Student: The target is phosphoglucosamine mutase from Actinomycetes: MTVLPQELINVSVADKHAVAQAVSVKQAVADAEAELGERGRVLLRPSGTEQLVRVMVEATTLEAARGTAQRIADIVAKPLS
The starting antibody Fv, numbered sequentially along its heavy (HC) and light (LC) chains, is: VH: QVQLQQSGPRLVRPSQTLSLTCAISGDSVSNSRVAWSWIRQSPSRGLEWLGRTLYFSQWINDYAVSVKSRITVNPDTSRNQFTLQLNSVTPEDTALYYCARAYIKNGILLGAPFDYWGQGTLVTVSS VL: QSALTQPASVSGSPGQSITISCTGTSSDIGGYNLVNWYQQHPDKAPKVLLYEVSKRPSGVSSRFSGSKSGNTASLTISGLQAEDQADYHCSSDFEKDEVVFGGGTKLTVL

This is the structural model for those sequences.
């Protein structure tokens, strides 16, 4: 199985569950997956023990994975609905 | 059409390992847009989520605290299935066991509904 | 303390509307739109009816609707039919990344 380039960013948040439901976050994920194409994937995974959200992006290049992960992380850190 | 077919023994003795298999058709166990869970049901505790496996660049497992020390959920890509292993069982593990798929909408695992379920396997733990 | 509380049973007559409650806390139901509802007929696996409080999957009748007020989510079944007789379960995800189910509600159609 070929491992695609990936990036993970941990984002501290006030409320990890509220972030996961924010309209701005949902839209950012949808835009990212559309831009990355069929092999790109985004997973937002809240921590089980801390108020943080793991932003995980897999893409065909590391540059795309990093850029997308950072863009989503910035939105997660500023949860505007 | 996604279908989940369960198999495994119906009787397990205390202290042994309960092992169940969920074979998948119409989807892949490595599909990054879903997660694969085991859920059990008993009259005294109702529905109880046990754990899951999902693939995102690597295999990720999450387990319920109540069983974390005893549970393993293993994917098998070559057979397109996933298994439950529950160690050191007691009669309190007697239940109807289901496998289920959760659909991860917009990359968000939280709140993902279980949209496909296996047929259920009643497992009795007794001497 | 994250148990979800449902009434053990509810009943109604054909054509009526009934509501099944699922009560949690401000830490789960009250704070987030993460409630799913499942219907389970005897000897069958559960089937998702609603997700994210009020959203219906394709193929689920518009007679099933959902809402939330404070710490309580509600499933409403309008135009009650005999085949609606089943068990109904709510679920939510919260702080520990675990899925938690309510105790279940048996609906009897009189």
């Amino acid at each position: 199985m070929t491992v695609l380039p990936q990036e993970l960013i941990n984002v501290s948040v006030a409320d990890k569950h509220a972030v996961a439901q924010a309209v701005s976050v949902k839209q950012a994920v949808a835009d990212a997956e559309a831009e990355l194409g069929e092999r790109g994937r985004v997973l937002l995974r809240p921590s089980g023990t801390e108020q943080l959200v793991r932003v995980m992006v897999e893409a065909t290049t590391l540059e795309a994975a990093r850029g997308t992960a950072q863009r989503i992380a910035d939105i997660v850190a500023k949860p505007l609905s | 059409q996604v279908q989940l077919q369960q198999s495994g023994p119906r009787l397990v003795r205390p202290s042994q390992t309960l092992s169940l298999t969920c074979a998948i058709s119409g989807d892949s166990v490595s599909n990054s847009r879903v997660a694969w869970s085991w859920i059990r049901q008993s009259p005294s505790r109702g529905l109880e989520w046990l754990g899951r496996t999902l693939y995102f660049s690597q295999w990720i497992n999450d387990y319920a605290v109540s069983v974390k020390s005893r549970i393993t959920v293993n994917p098998d890509t070559s057979r397109n299935q996933f298994t439950l292993q529950l160690n050191s069982v007691t009669p309190e593990d007697t239940a109807l066991y289901y496998c289920a798929r959760a659909y991860i909408k917009n990359g968000i695992l939280l709140g993902a509904p279980f949209d496909y379920w296996g047929q259920g396997t009643l497992v009795t733990v007794s001497s | 303390q994250s148990a979800l509380t449902q009434p053990a049973s509810v009943s109604g007559s054909p054509g009526q509307s009934i509501t099944i409650s699922c009560t949690g806390t401000s830490s789960d139901i009250g704070g987030y739109n993460l409630v799913n509802w499942y219907q389970q007929h005897p000897d069958k696996a559960p089937k998702v009816l609603l997700y994210e409080v009020s959203k219906r999957p394709s193929g689920v009748s518009s007679r099933f609707s959902g809402s939330k007020s404070g710490n309580t989510a509600s499933l409403t079944i309008s135009g009650l039919q005999a085949e609606d007789q089943a068990d109904y379960h709510c679920s939510s995800d919260f702080e520990k990344d675990e899925v938690v189910f309510g105790g279940g509600t048996k609906l009897t159609v009189l």

Tutor: However plausible they seem, the structures and binding effects here are computed, not measured.

Student: Would HC Y55F/LC E95D hurt how this binder sticks to the target?

Tutor: No, likely no real effect, so the starting design stays. HC Phe55 rests against target Met1, which the tyrosine only grazes. LC Asp95 loses the backbone hydrogen bond that the glutamate makes to target Lys16, while HC Ser32 gains a bond to target Arg41. These changes may offset each other.

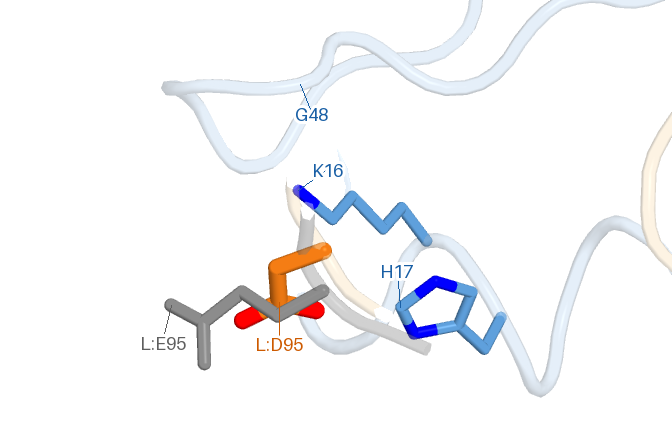
LC E95D, with the old side chain in gray, the new one in orange, and target Lys16, His17 and Gly48 in blue. Each close-up shows one of several predicted models, with close polar atoms joined by dashes; the discussion ignores those that don't recur across predictions.

Student: Does the LC D97N variant bind more tightly than the starting design?

Tutor: Yes, it is predicted to, and it becomes the best design so far. The residue's hydrogen bond moves from the backbone of target Gly48 to that of Pro46. Unlike aspartate, asparagine is neutral and can donate a hydrogen bond, which may suit this stretch of backbone.

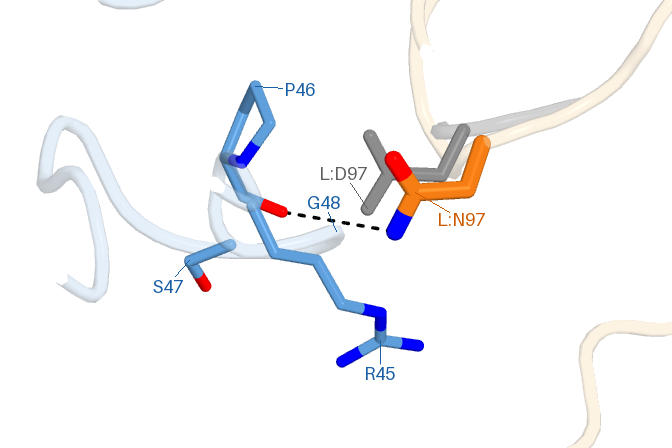
LC D97N beside target Arg45, Pro46, Ser47 and Gly48.

Student: Predict the consequence of HC F56L/N106G for target engagement.

Tutor: Probably weaker engagement, so neither is kept. HC Phe56 lies across target Arg41, Val42, Leu43, Met56, Val57 and Glu58, whereas leucine reaches only Arg41, Leu43 and Met56. HC position 106 hardly meets the target in either form. This trial alone cannot divide the blame.

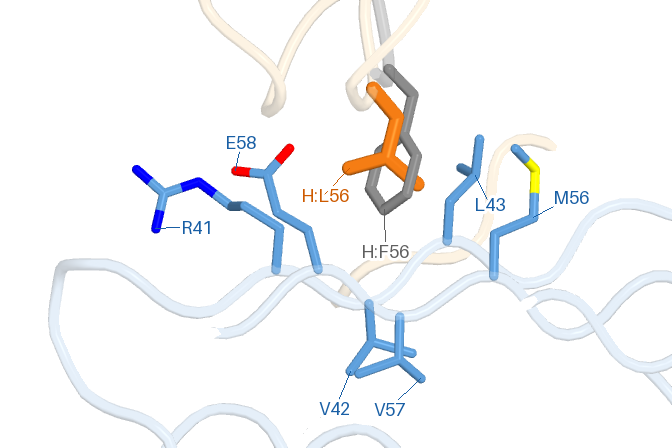
HC F56L with target Arg41 to Leu43 and Met56 to Glu58.

Student: True or false: HC F56L alone and the best design so far bind about equally?

Tutor: False; the variant is predicted to bind worse and is set aside. Leucine again loses target Val42, Val57 and Glu58, and LC Tyr32 stops packing against target Asp15. The substitution is thus unfavorable by itself, perhaps because a branched side chain sits awkwardly on these strands.

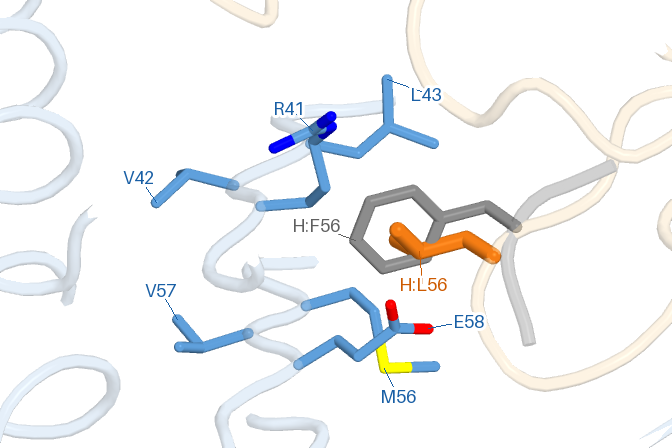
HC F56L against the target strands bearing Val42, Leu43, Met56 and Val57.

Student: Assume HC R33W/I108E is introduced. Is binding predicted to drop?

Tutor: Yes, sharply, and the pair is rejected. HC Arg33 forms a salt bridge with target Glu33, and HC Ile108 nestles against target Ala20 and Lys26. The variant cannot be placed reliably, so its contacts are unknown. Removing the bridge or putting a charge in a nonpolar contact could each be responsible.

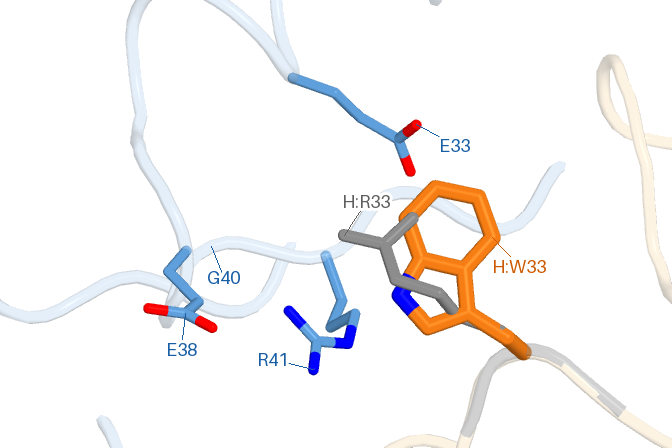
HC R33W, laid onto the earlier design's pose, near target Glu33, Glu38, Gly40 and Arg41.

Student: Explain what HC A112L/LC F94R does to binding.

Tutor: It enhances predicted binding, and both are carried forward. Their own contacts don't explain why: HC position 112 has no stable contact, and LC position 94 only brushes target His17, before and after. Elsewhere, HC Ile108 gains packing with target Leu44, while HC Leu109 gains a backbone hydrogen bond to that residue and leans on target Arg45. The effect may be indirect, through the seating of the HC CDR3 loop.

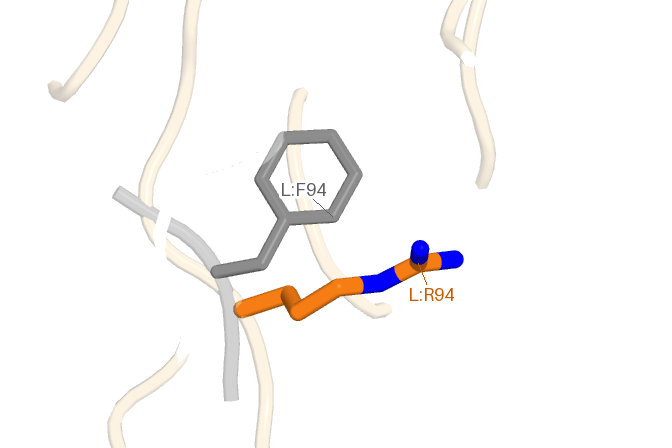
LC F94R, with no target residue close enough to be drawn.

Student: Would LC Y32I hurt the binder's hold on the target?

Tutor: No, it is expected to help, actually, and it joins the best design so far. Isoleucine gives up the tyrosine's hydrogen bond and packing with target Asp15 but still meets His17. Target Gln21 gains contact with HC Leu110 and a hydrogen bond to the LC Gly31 backbone, and LC Lys55 no longer sits near the like charge of target Lys26. A smaller side chain may let the loops settle better against this helical region.

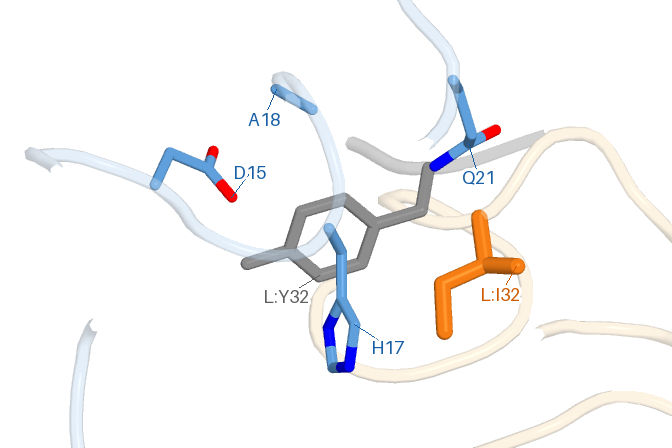
LC Y32I with target Asp15, His17, Ala18 and Gln21.

Student: Does the LC N97V variant bind more tightly than the best design so far?

Tutor: No; modelled binding is weaker, so asparagine stays. Valine presses against target Pro46 and Gly48, which asparagine now only skims. However, the new contacts with target Gln21 disappear, and LC Glu95 trades its current salt bridge to target Lys16 for a backbone hydrogen bond. Local nonpolar packing seems to come at the expense of contacts elsewhere.

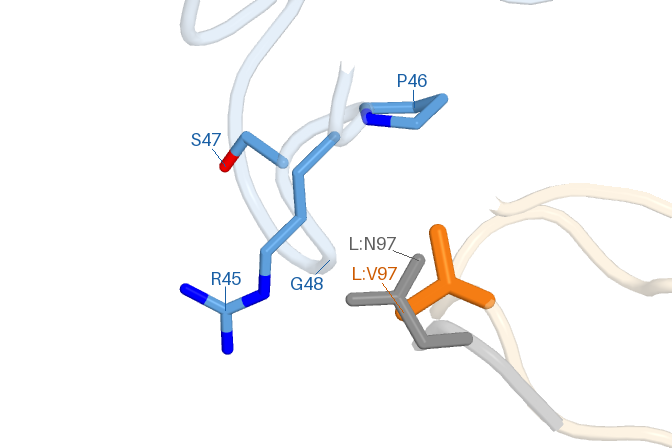
LC N97V next to target Arg45, Pro46, Ser47 and Gly48.

Student: What do you predict for target engagement with LC R94Q/N97M?

Tutor: Probably weaker engagement, and both are dropped. LC Gln94, like the arginine, scarcely reaches target His17. LC Met97 replaces glancing contacts with packing against target Lys16, His17, Pro46 and Gly48. Yet the LC Glu95 salt bridge goes again, as does a backbone hydrogen bond between LC Lys96 and target Gly48. This echoes valine, though either substitution could contribute.

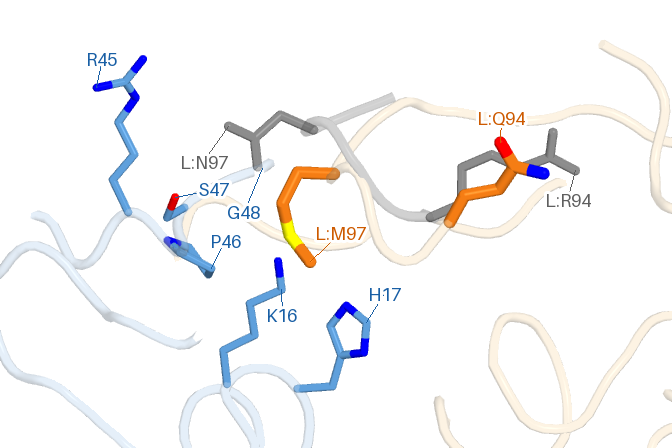
LC R94Q/N97M with target Lys16, His17 and Arg45 to Gly48.

Student: Claim: LC L34S and the best design so far bind about equally. True or false?

Tutor: False; the variant is computed to bind worse, so leucine remains. LC Leu34 lies against target Gln21, which serine hardly reaches, and HC Ser57 also loses its packing with target Gln6. Serine is probably too small to cover that part of the helix.

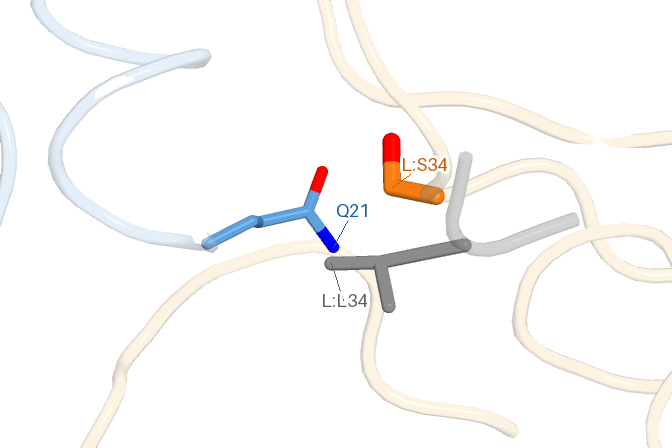
LC L34S beside target Gln21.

Student: Suppose HC N106V is introduced. Is binding predicted to drop?

Tutor: No, it is predicted to stay level, and the substitution is not adopted. Asparagine grazes target Lys26 and Val29, and valine only Val29, suggesting a peripheral position. Packing of HC Ile60 with target Arg45 and HC Ile108 with target Ala20 is lost without evident cost.

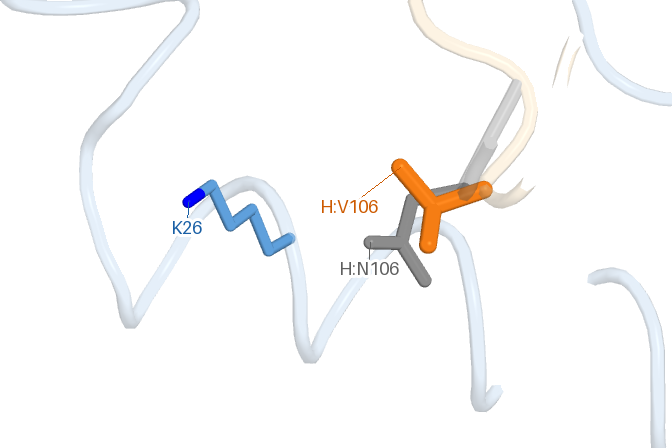
HC N106V near target Lys26.

Student: What does LC E95G do to binding?

Tutor: It impairs predicted binding, so glutamate is retained. Its salt bridge to target Lys16 vanishes, leaving glycine in faint contact with target His17 and Gly48. The lost charge pair is a likely cause, although glycine may also loosen the loop.

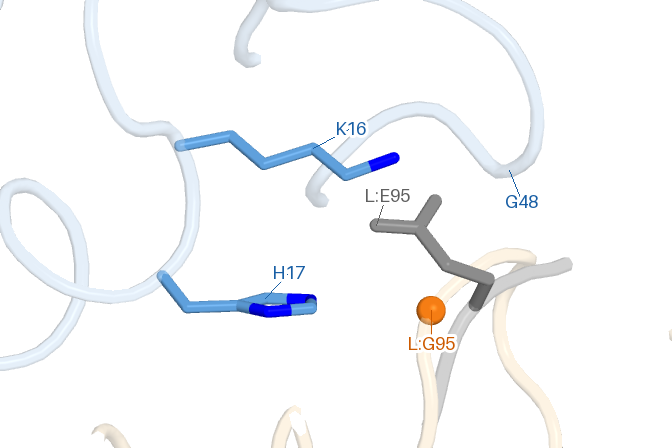
LC E95G with target Lys16, His17 and Gly48.

Student: Would HC S57D/N61Y hurt how the binder sticks?

Tutor: No, likely no real effect, and the best design so far stands. HC Asp57 keeps the serine's hydrogen bond and packing with target Gln6 but loses its bonds to Glu58. HC position 61 stays at the fringe of target Arg45. Those lost bonds may be dispensable, unless the tyrosine somehow compensates.

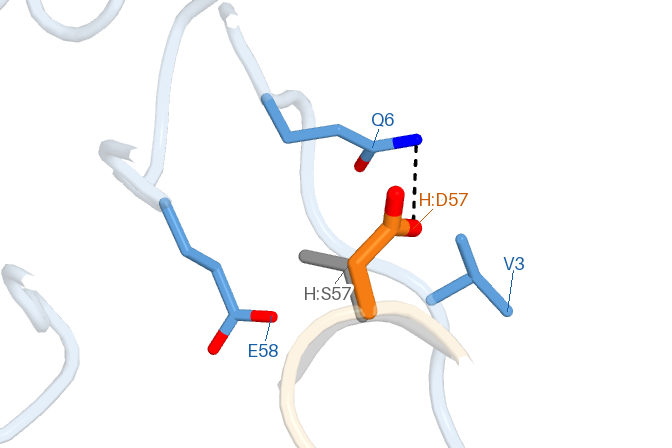
HC S57D with target Val3, Gln6 and Glu58.

Student: Does LC I32Y/S54N bind more tightly than the best design so far?

Tutor: No; binding is predicted to be weaker, so neither is taken up. LC Tyr32 adds target Asp15 and Ala18 to the His17 contact, but HC Leu110 and LC Gly31 lose target Gln21. Target Lys26 gains a salt bridge with LC Glu52, along with the like charge of LC Lys55 nearby. LC position 54 makes no lasting contact either way, so this largely mirrors LC Y32I and points to the tyrosine.

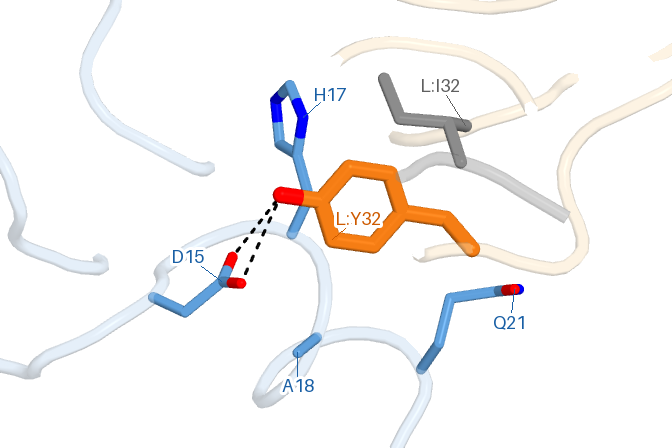
LC I32Y with target Asp15, His17, Ala18 and Gln21.

Student: Predict how LC R94N affects target engagement.

Tutor: Probably no change, so arginine stays, though it appears unnecessary. Both residues merely brush target His17. The LC Glu95 salt bridge and LC Lys96 backbone bond are lost, but new hydrogen bonds may compensate: the LC Glu95 backbone reaches target Lys16, and LC Asn97 reaches target His17 and the Ser47 backbone.

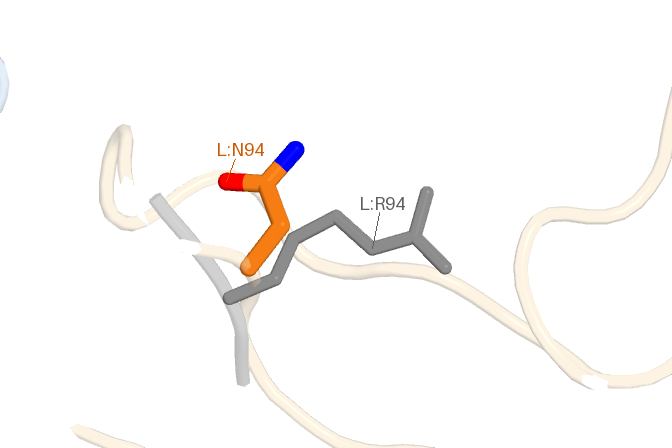
LC R94N, with no target residue near enough to show.

Student: True or false: HC F56A and the best design so far bind about equally?

Tutor: True, about equally in the predictions, and phenylalanine is kept. Of the ring's broad footprint, alanine retains only target Leu43. HC Ile60 also loses target Met56, and HC Asp62 its salt bridge to target Arg45. The contacts don't explain this result. Since leucine fares worse in an earlier background, there is no simple size rule here.

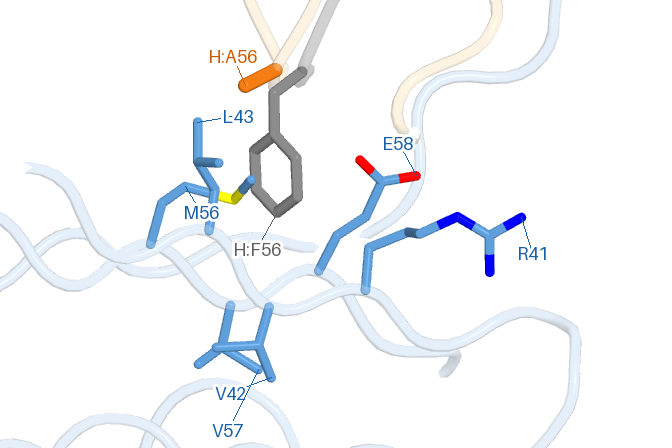
HC F56A with target Arg41 to Leu43 and Met56 to Glu58.

Student: If HC L109H/LC E95T is introduced, is binding predicted to drop?

Tutor: Yes, by a large margin, and the pair is discarded. HC His109 loses the leucine's backbone bond to target Leu44 and its packing with Arg45. LC Thr95 replaces the salt bridge to target Lys16 with a backbone bond to His17. The binder shifts, gaining contacts with target Gln6 but breaking others, including the HC Arg33 bridge to target Glu33. A polar ring may disturb the backbone pairing, but its effect cannot be separated from the threonine's.

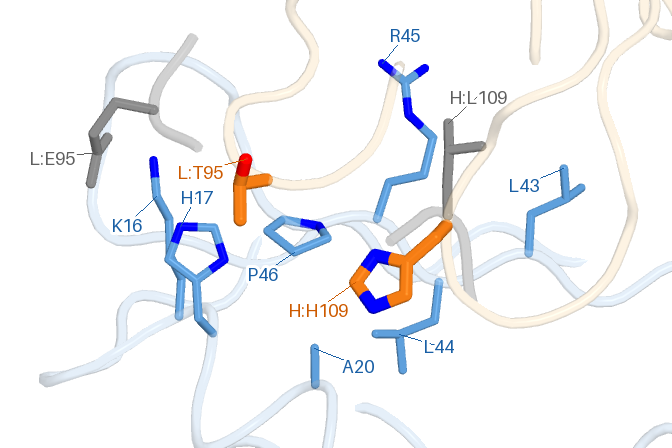
HC L109H/LC E95T with target Lys16, His17, Ala20 and Leu43 to Pro46.

Student: Which design is best overall?

Tutor: The one carrying HC A112L and LC Y32I/F94R/D97N. It is predicted to bind far better than the start, with a confidently modelled interface: VH: QVQLQQSGPRLVRPSQTLSLTCAISGDSVSNSRVAWSWIRQSPSRGLEWLGRTLYFSQWINDYAVSVKSRITVNPDTSRNQFTLQLNSVTPEDTALYYCARAYIKNGILLGLPFDYWGQGTLVTVSS VL: QSALTQPASVSGSPGQSITISCTGTSSDIGGINLVNWYQQHPDKAPKVLLYEVSKRPSGVSSRFSGSKSGNTASLTISGLQAEDQADYHCSSDREKNEVVFGGGTKLTVL

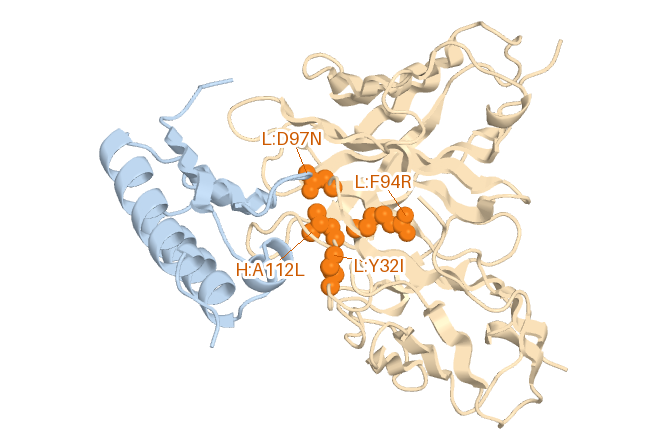
The whole final complex, with the target pale blue, the binder pale orange and side chains that differ from the start as orange spheres.

Student: What does this target want from a binder?

Tutor: The predictions favor an HC CDR3 loop that pairs its backbone with target Leu44 through HC Gly107 and Leu109, with nonpolar HC Ile108 and Leu110 against the neighboring helical surface. HC Arg33 pairs with target Glu33, and HC Phe56 covers the strands, where alanine is tolerated but leucine is disfavored.

On the light chain, they favor isoleucine over tyrosine at 32, leucine at 34 against target Gln21, an acidic residue at 95 near target Lys16, and neutral, polar asparagine at 97. HC Leu112 and LC Arg94 help as a pair, though asparagine serves about as well at LC 94.

They argue against serine at LC 34, glycine at LC 95 and probably nonpolar residues at LC 97, even when those add local packing. Above all, they disfavor the paired substitutions that put a charged or polar residue at HC 108 or 109 while also removing a salt bridge.